# Shaping a nanobody against odorant binding protein 35

The target is odorant binding protein 35 from Cylas formicarius: MKYIIVLAATLAYATGAPVYTQEILDVHFACQNITEYFVPQTVFAQLEFQKVPPSDVDIPDNFDDHMFCMYSGLGFESDSGELDLAVAADKLKTLFVDPNNSAAIVSECAAPTQGLQDPVEVAGIFYFCTLPLYA

The starting nanobody, numbered sequentially along its chain: QVQLQESGGGLVQPGGSLRLSCAASGRTDDILYMSWFRQAPGKEREFVAVAFFSYDVAFYADSVQGRFTVSRDDAKNTVYLQMNSLKPEDTAVYYCAIVTEGTAGGGAAYWGQGTQVTVSA

Computed backbone of the complex, before any changes:
Amino acid sequence: MKYIIVLAATLAYATGAPVYTQEILDVHFACQNITEYFVPQTVFAQLEFQKVPPSDVDIPDNFDDHMFCMYSGLGFESDSGELDLAVAADKLKTLFVDPNNSAAIVSECAAPTQGLQDPVEVAGIFYFCTLPLYA
Amino acid sequence: QVQLQESGGGLVQPGGSLRLSCAASGRTDDILYMSWFRQAPGKEREFVAVAFFSYDVAFYADSVQGRFTVSRDDAKNTVYLQMNSLKPEDTAVYYCAIVTEGTAGGGAAYWGQGTQVTVSA
């Protein structure tokens, strides 16, 4: 009977919370060490762990700057706001409820950024589009 | 394979304290972070706290900030949640979860079975 409980706990993992890779953590904390990109960690806790609707979170003015730093550091957003969809899908897949949908999610959330010249605006739009699909 | 065992739950009066433990066994040498979640009856699971091992940093949900503290004992592969100034709304089953690097570098999460915390007069 103990083994059944262990298997149930493993199944709960599949529906639990986003899985952040070491690379994502490394880039996040590197960006947090840059004063212009620092965002209080409670903002990320509210958005990504607590699932507070963004309209109820006090999102700082530099939030999109932090996300640009992240996406540039992960290697999928250029200084001109171009998104490398294959790299984005690979780097972000473990954050999503279904990692196998990563390519579709990334493609759908990149569509509203097409033609934008401001890479910070691109990063913000892309982040908030993908966020509801985080585990 | 990682197995998690929570302990330390129980019944306590408002204003009291408890310390929860989450002991990890198995392949534990690539743990990236550990977190605590809780679930009250009829409610969705909610985040409580997370501790990142490489960066010695912890974050807390607003509802527990200043009252709960995460600490760890690397020699025992154990993370603790010290809960002070407990309130009836802290009543829930508390779960620990860990995320490991994984063989392919893609990360993997494991959850414990939970431990009951009840705060009532």
């Amino acid at each position: 009977m103990k083994y059944i409980i262990v298997l149930a706990a493993t199944l709960a993992y599949a529906t639990g919370a986003p899985v952040y890779t070491q690379e994502i953590l490394d880039v996040h904390f590197a960006c947090q060490n840059i004063t212009e990109y620092f965002v209080p960690q409670t903002v990320f806790a509210q958005l990504e762990f607590q699932k507070v609707p963004p309209s109820d979170v006090d999102i700082p003015d530099n939030f999109d700057d932090h996300m640009f730093c992240m996406y540039s550091g992960l290697g999928f957003e250029s200084d001109s706001g171009e998104l490398d969809l294959a790299v984005a899908a690979d780097k972000l897949k473990t954050l999503f409820v279904d990692p196998n949908n990563s390519a579709a999610i990334v493609s759908e959330c990149a569509a509203p950024t097409q033609g934008l010249q401001d890479p910070v605006e691109v990063a913000g739009i892309f982040y908030f589009c993908t966020l509801p699909l985080y585990a | 394979q990682v197995q998690l065992q929570e302990s330390g739950g129980g019944l306590v009066q408002p204003g009291g304290s408890l310390r929860l433990s989450c002991a990890a066994s198995g392949r534990t040498d690539d743990i990236l972070y550990m977190s605590w979640f809780r679930q009250a009856p009829g409610k969705e699971r909610e985040f409580v706290a997370v501790a990142f091992f490489s960066y010695d940093v912890a974050f807390y949900a607003d509802s527990v900030q200043g009252r709960f503290t995460v600490s760890r004992d690397d020699a025992k592969n154990t993370v603790y949640l010290q809960m002070n100034s407990l309130k009836p709304e802290d009543t829930a089953v508390y779960y620990c979860a860990i995320v490991t690097e994984g063989t392919a570098g893609g990360g993997a999460a494991y959850w414990g079975q939970g431990t009951q915390v009840t705060v009532s007069a």

All structures and binding outcomes here are model predictions, so experiments might show something different.

## The binder's CDRs against target residues 19 to 45

Problem: Binder V99, in CDR3, grazes target V19 and Y20. Does V99P damage the interface?

Solution: Yes, predicted binding suffers greatly, and no reliable pose emerges. Proline restricts the backbone and may distort the base of the loop. The starting design remains the template, the best design so far, on which each step builds.

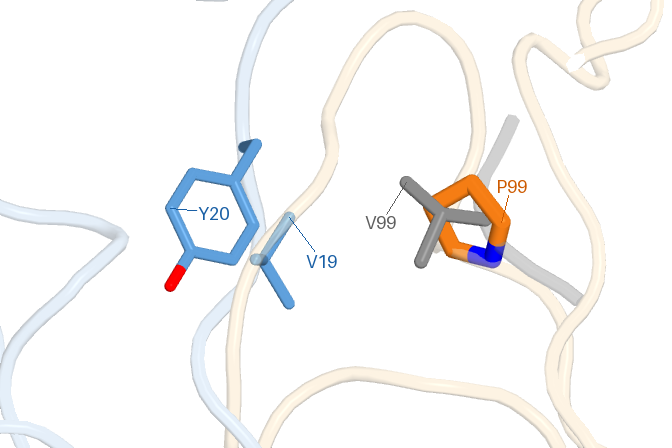
V99P is overlaid on the template's pose, with the old side chain gray, the new one orange, and target V19 and Y20 blue. Dashes in these pictures mark polar contacts in a single prediction; the discussion ignores those that don't recur across predictions.

Problem: Binder F52, in CDR2, rests against target L25 and F29. What does F52I mean for binding?

Solution: Greatly enhanced predicted binding, so F52I enters the template. I52 keeps the same partners, and binder V99 now sits snugly against target V19. A smaller hydrophobic side chain may let the surfaces fit more closely.

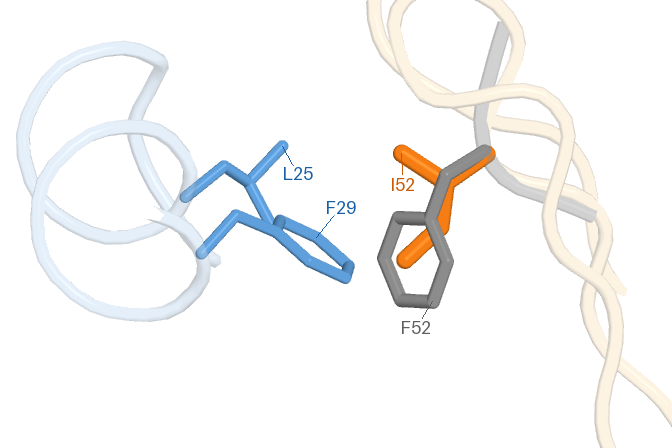
F52I is shown beside target L25 and F29.

Problem: In CDR2, binder Y55 hydrogen-bonds to target D26 and leans on F29, while binder F59 meets target Q41 and A45. Does Y55F+F59T favor binding or disfavor it?

Solution: It strongly disfavors predicted binding, leaving no dependable pose. Phenylalanine lacks the hydroxyl that can bond to D26, a plausible cause, but this step alone cannot separate the mutations.

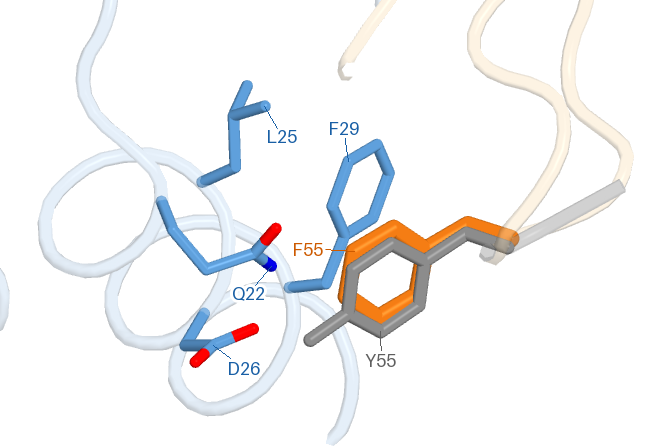
Y55F is shown with target Q22, L25, D26 and F29.

Problem: Binder L32, in CDR1, lies against target T21, Q22 and L25, and binder G106, in CDR3, brushes target T21 and T94. Does L32K+G106H weaken or strengthen binding?

Solution: It sharply weakens predicted binding, and the binder's placement becomes uncertain. Either a partly buried charge at 32 or the loss of a flexible glycine could be responsible.

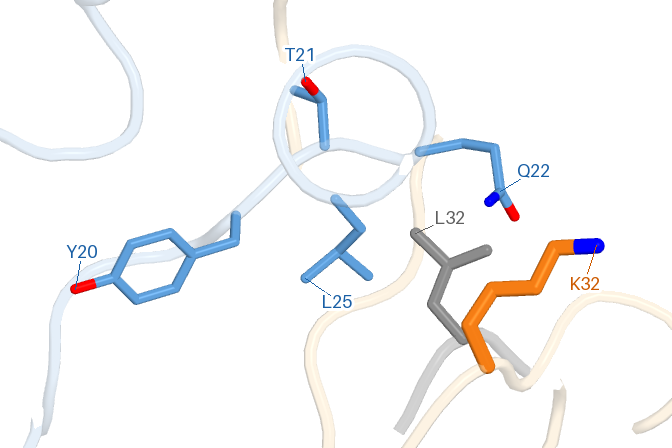
L32K is laid onto the template's pose near target Y20, T21, Q22 and L25.

Problem: L32H changes only the binder leucine that contacts target T21, Q22 and L25. Can this variant out-bind the template?

Solution: No, it is predicted to fall far short, with no trustworthy pose. A flat, polar ring probably substitutes poorly for leucine beside L25.

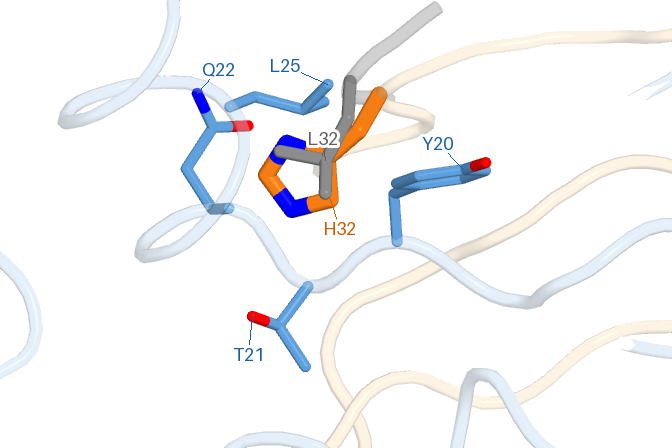
L32H appears with target Y20, T21, Q22 and L25.

Problem: Binder F59 rests on target Q41 and A45, and binder V99 on target V19. Were the binder to carry F59L+V99L, how would it fare?

Solution: Likely far worse than the template, with no convincing complex. Both positions stay hydrophobic, which suggests that shape matters at one or both.

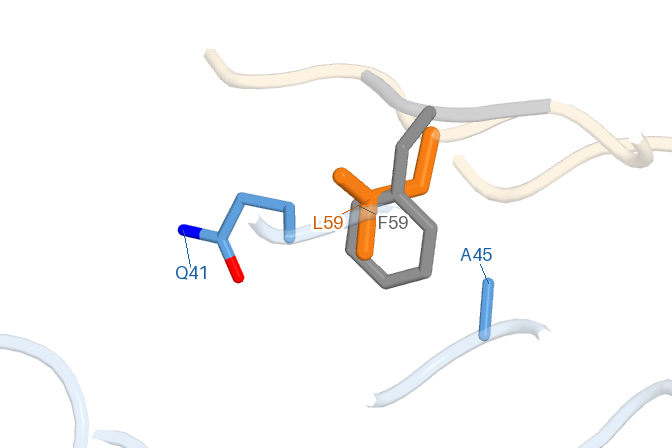
F59L is overlaid on the template's pose by target Q41 and A45.

Problem: V99W puts a broad aromatic side chain where the binder's valine meets target V19. Does it damage the interface?

Solution: Yes, predicted binding suffers badly. There is no reliable pose to inspect, but tryptophan may be too large for the space valine fills.

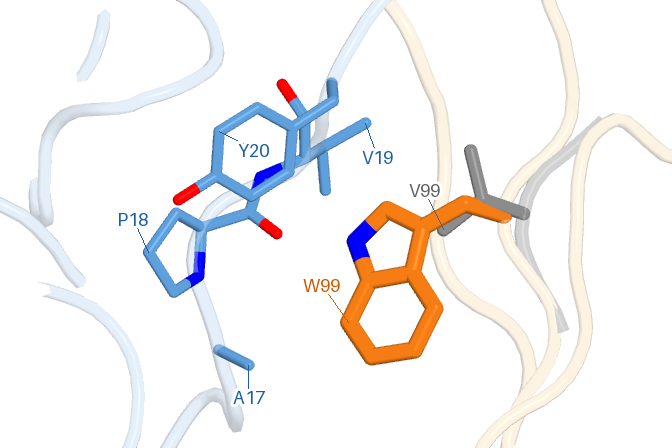
V99W is set on the template's pose beside target A17, P18, V19 and Y20.

Problem: Binder F59 contacts target Q41 and A45, while binder A108, in CDR3, just reaches target V19. How would you summarize the effect of F59Y+A108V?

Solution: Greatly reduced predicted binding, with no settled pose. Both mutations add bulk, so crowding is possible, though neither is isolated here.

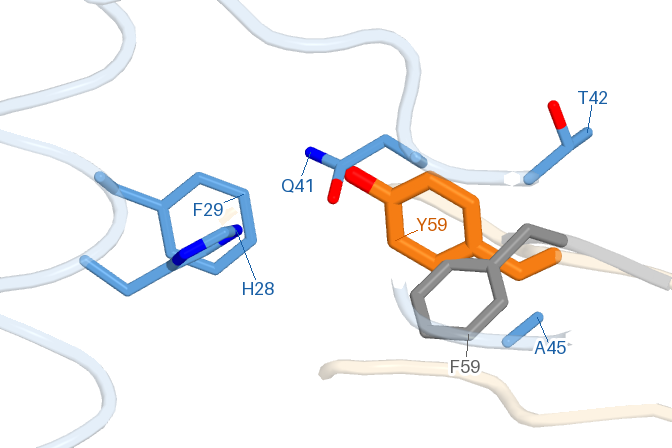
F59Y is laid onto the template's pose among target H28, F29, Q41, T42 and A45.

## Around the aromatic side chains of CDR1 and CDR2

Problem: Binder Y33, in CDR1, hydrogen-bonds to the backbone of target P18 and Y20 and nestles against Y20 and L25. Does Y33V favor binding or disfavor it?

Solution: It heavily disfavors modelled binding, and no credible pose remains. Valine is short and has no hydroxyl, so it probably cannot secure this target loop.

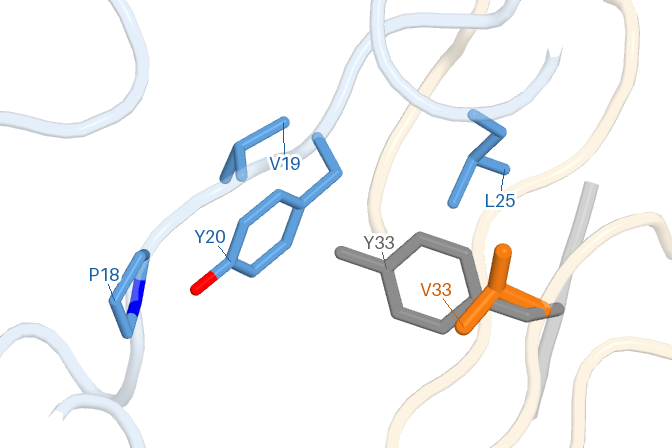
Y33V is overlaid on the template's pose near target P18, V19, Y20 and L25.

Problem: F59Y alone adds a hydroxyl to the binder ring lying on target Q41 and A45. Does it weaken or strengthen binding?

Solution: It weakens predicted binding. Y59 still touches Q41 and gains a hydrogen bond to it, but loses A45. The bond may not repay the lost packing and the cost of shedding water. The larger drop with F59Y+A108V suggests that A108V adds harm in that pair.

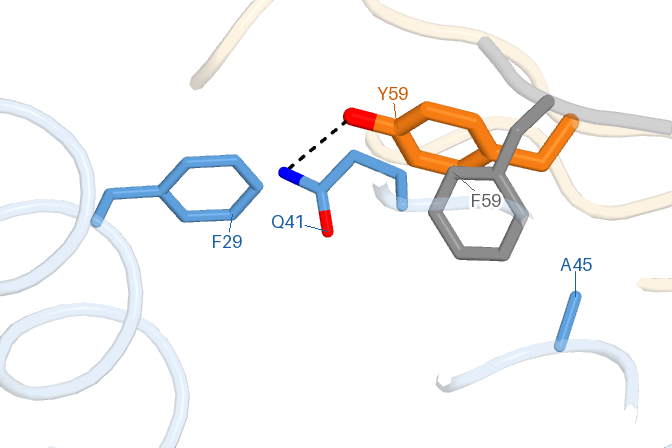
F59Y is shown with target F29, Q41 and A45.

Problem: Binder Y55 bonds to target D26 and rests on F29. Can the Y55M variant out-bind the template?

Solution: No, it falls far short in the prediction and lacks a dependable pose. Methionine could offer F29 a hydrophobic surface but presumably cannot replace the bond to D26.

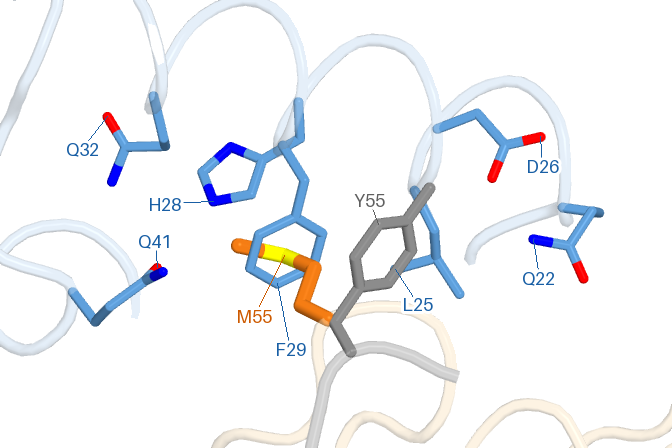
Y55M is set on the template's pose near target residues including L25, D26 and F29.

Problem: Binder L32 contacts target T21, Q22 and L25, and binder Y55 engages target D26 and F29. How would a binder carrying L32M+Y55R fare?

Solution: Likely far worse than the template, with its placement unresolved. Arginine can pair with aspartate in principle, but may lack the geometry needed here. L32M could also contribute.

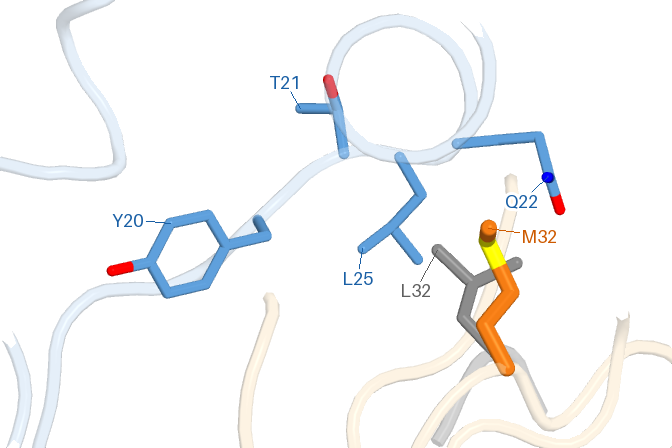
L32M is overlaid on the template's pose beside target Y20, T21, Q22 and L25.

## CDR2 and the target's helices

Problem: F59T replaces the binder ring on target Q41 and A45 with a small polar side chain. Does it damage the interface?

Solution: No, it is predicted to benefit binding, and it joins F52I in the template. T59 contacts target Q41 and T42, and binder V57 now reaches Q41, although binder V99 loses its packing against target V19. Threonine may suit this polar patch better than a large ring. The result also points to Y55F as the liability in Y55F+F59T.

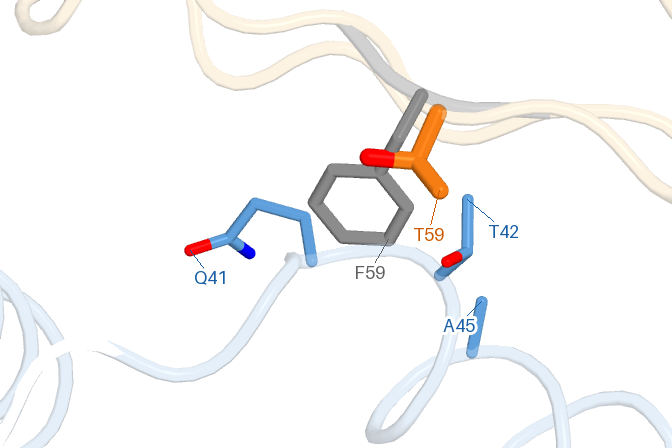
F59T appears beside target Q41, T42 and A45.

Problem: Binder Y55 still bonds to target D26 and leans on F29. What is the binding consequence of Y55L?

Solution: Much reduced predicted binding, with no reliable pose. Like phenylalanine and methionine, leucine offers no hydrogen-bond donor to D26, so hydrophobicity alone seems insufficient.

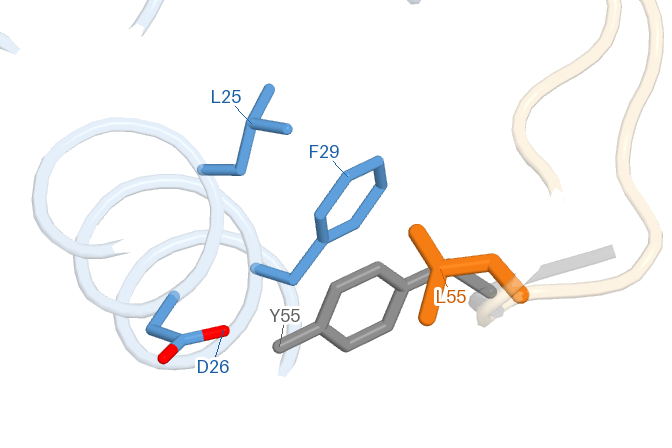
Y55L is laid onto the template's pose by target L25, D26 and F29.

Problem: Binder T59 sits against target Q41 and T42, and binder Y55 against target D26 and F29. Does Y55L+T59I favor binding or disfavor it?

Solution: It strongly disfavors computed binding and yields no convincing complex. Y55L alone could account for that, so this step says little about T59I.

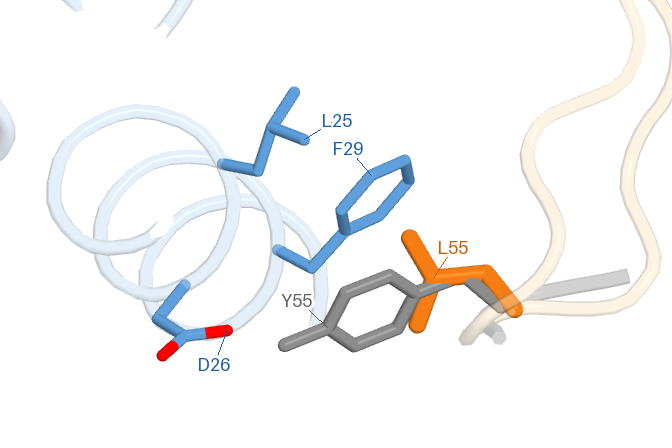
Y55L, from the paired variant, is overlaid on the template's pose near target L25, D26 and F29.

## CDR1 and CDR3 along the target's G16 to T21 loop

Problem: Binder Y33 bonds to the backbone of target P18 and Y20 and lies against Y20 and L25, while binder G106 skims target T21 and T94. Does Y33R+G106S weaken or strengthen binding?

Solution: It greatly weakens predicted binding, leaving the pose uncertain. Losing the tyrosine is a plausible cause, given Y33V, but G106S may share the blame.

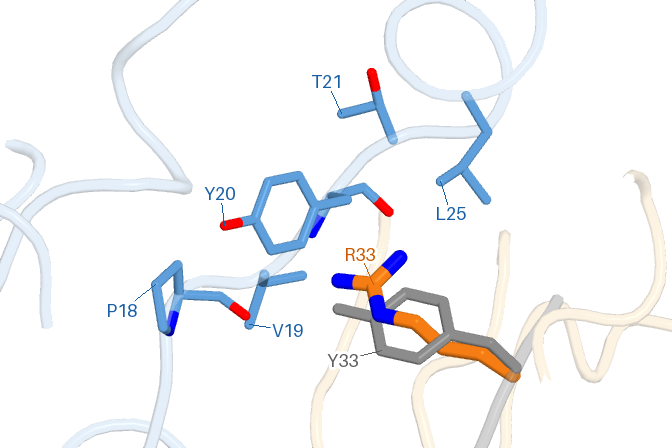
Y33R is set on the template's pose among target P18, V19, Y20, T21 and L25.

Problem: Binder G106 lightly touches target T21 and T94, and binder A108 grazes target Y13 and V19. Can G106L+A108Y out-bind the template?

Solution: Yes, it is predicted to, and both mutations are kept. L106 makes no lasting target contact, Y108 only grazes Y13 and V19, and binder L32 loses its packing against target T21. These contacts do not explain the gain, and neither mutation can be credited alone.

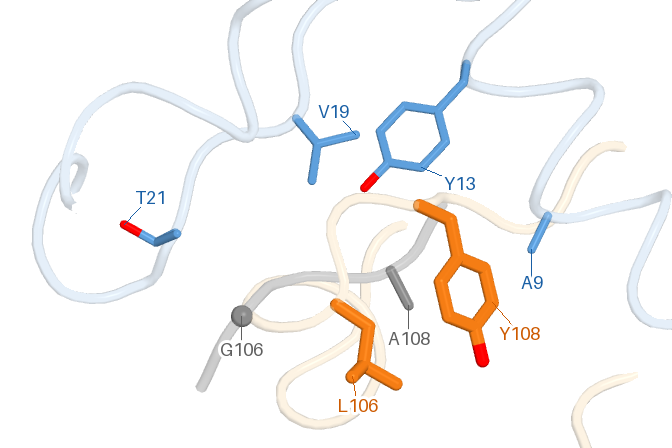
G106L+A108Y is shown with target A9, Y13, V19 and T21.

## The whole interface

The best design carries F52I+F59T+G106L+A108Y. Its interface is confidently modelled, and it is predicted to bind far better than the starting nanobody.

Its sequence is: QVQLQESGGGLVQPGGSLRLSCAASGRTDDILYMSWFRQAPGKEREFVAVAIFSYDVATYADSVQGRFTVSRDDAKNTVYLQMNSLKPEDTAVYYCAIVTEGTAGLGYAYWGQGTQVTVSA

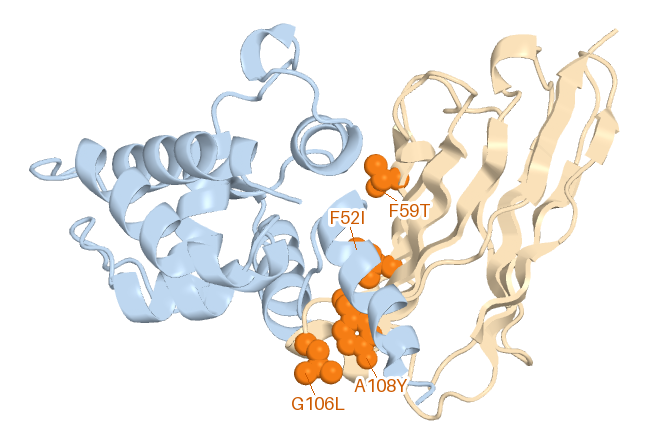
The final complex shows the target in pale blue, the binder in pale orange, and the mutated side chains as orange spheres.

The predictions favor tyrosines at binder positions 33 and 55, each combining ring packing with hydrogen bonding: Y33 bonds to the backbone of target P18 and Y20, and Y55 to target D26. Around them, they favor leucine at 32, isoleucine at 52 against target L25 and F29, threonine at 59 against target Q41 and T42, and valine at 99, which again rests on target V19 in the final model. Binder L106 and Y108 are favored as a pair.

The framework also makes modelled contacts, though no step tests them. Binder F37 and F47, with CDR2's V50, gather around target F49, and binder W111 meets target A12. Binder R45 hydrogen-bonds to the backbone of target T15, and binder D62 to target Q46.

The predictions argue against replacing Y33 or Y55, placing histidine at 32, putting proline or tryptophan at 99, or keeping large rings at 52 and 59, where compact, branched side chains fare better.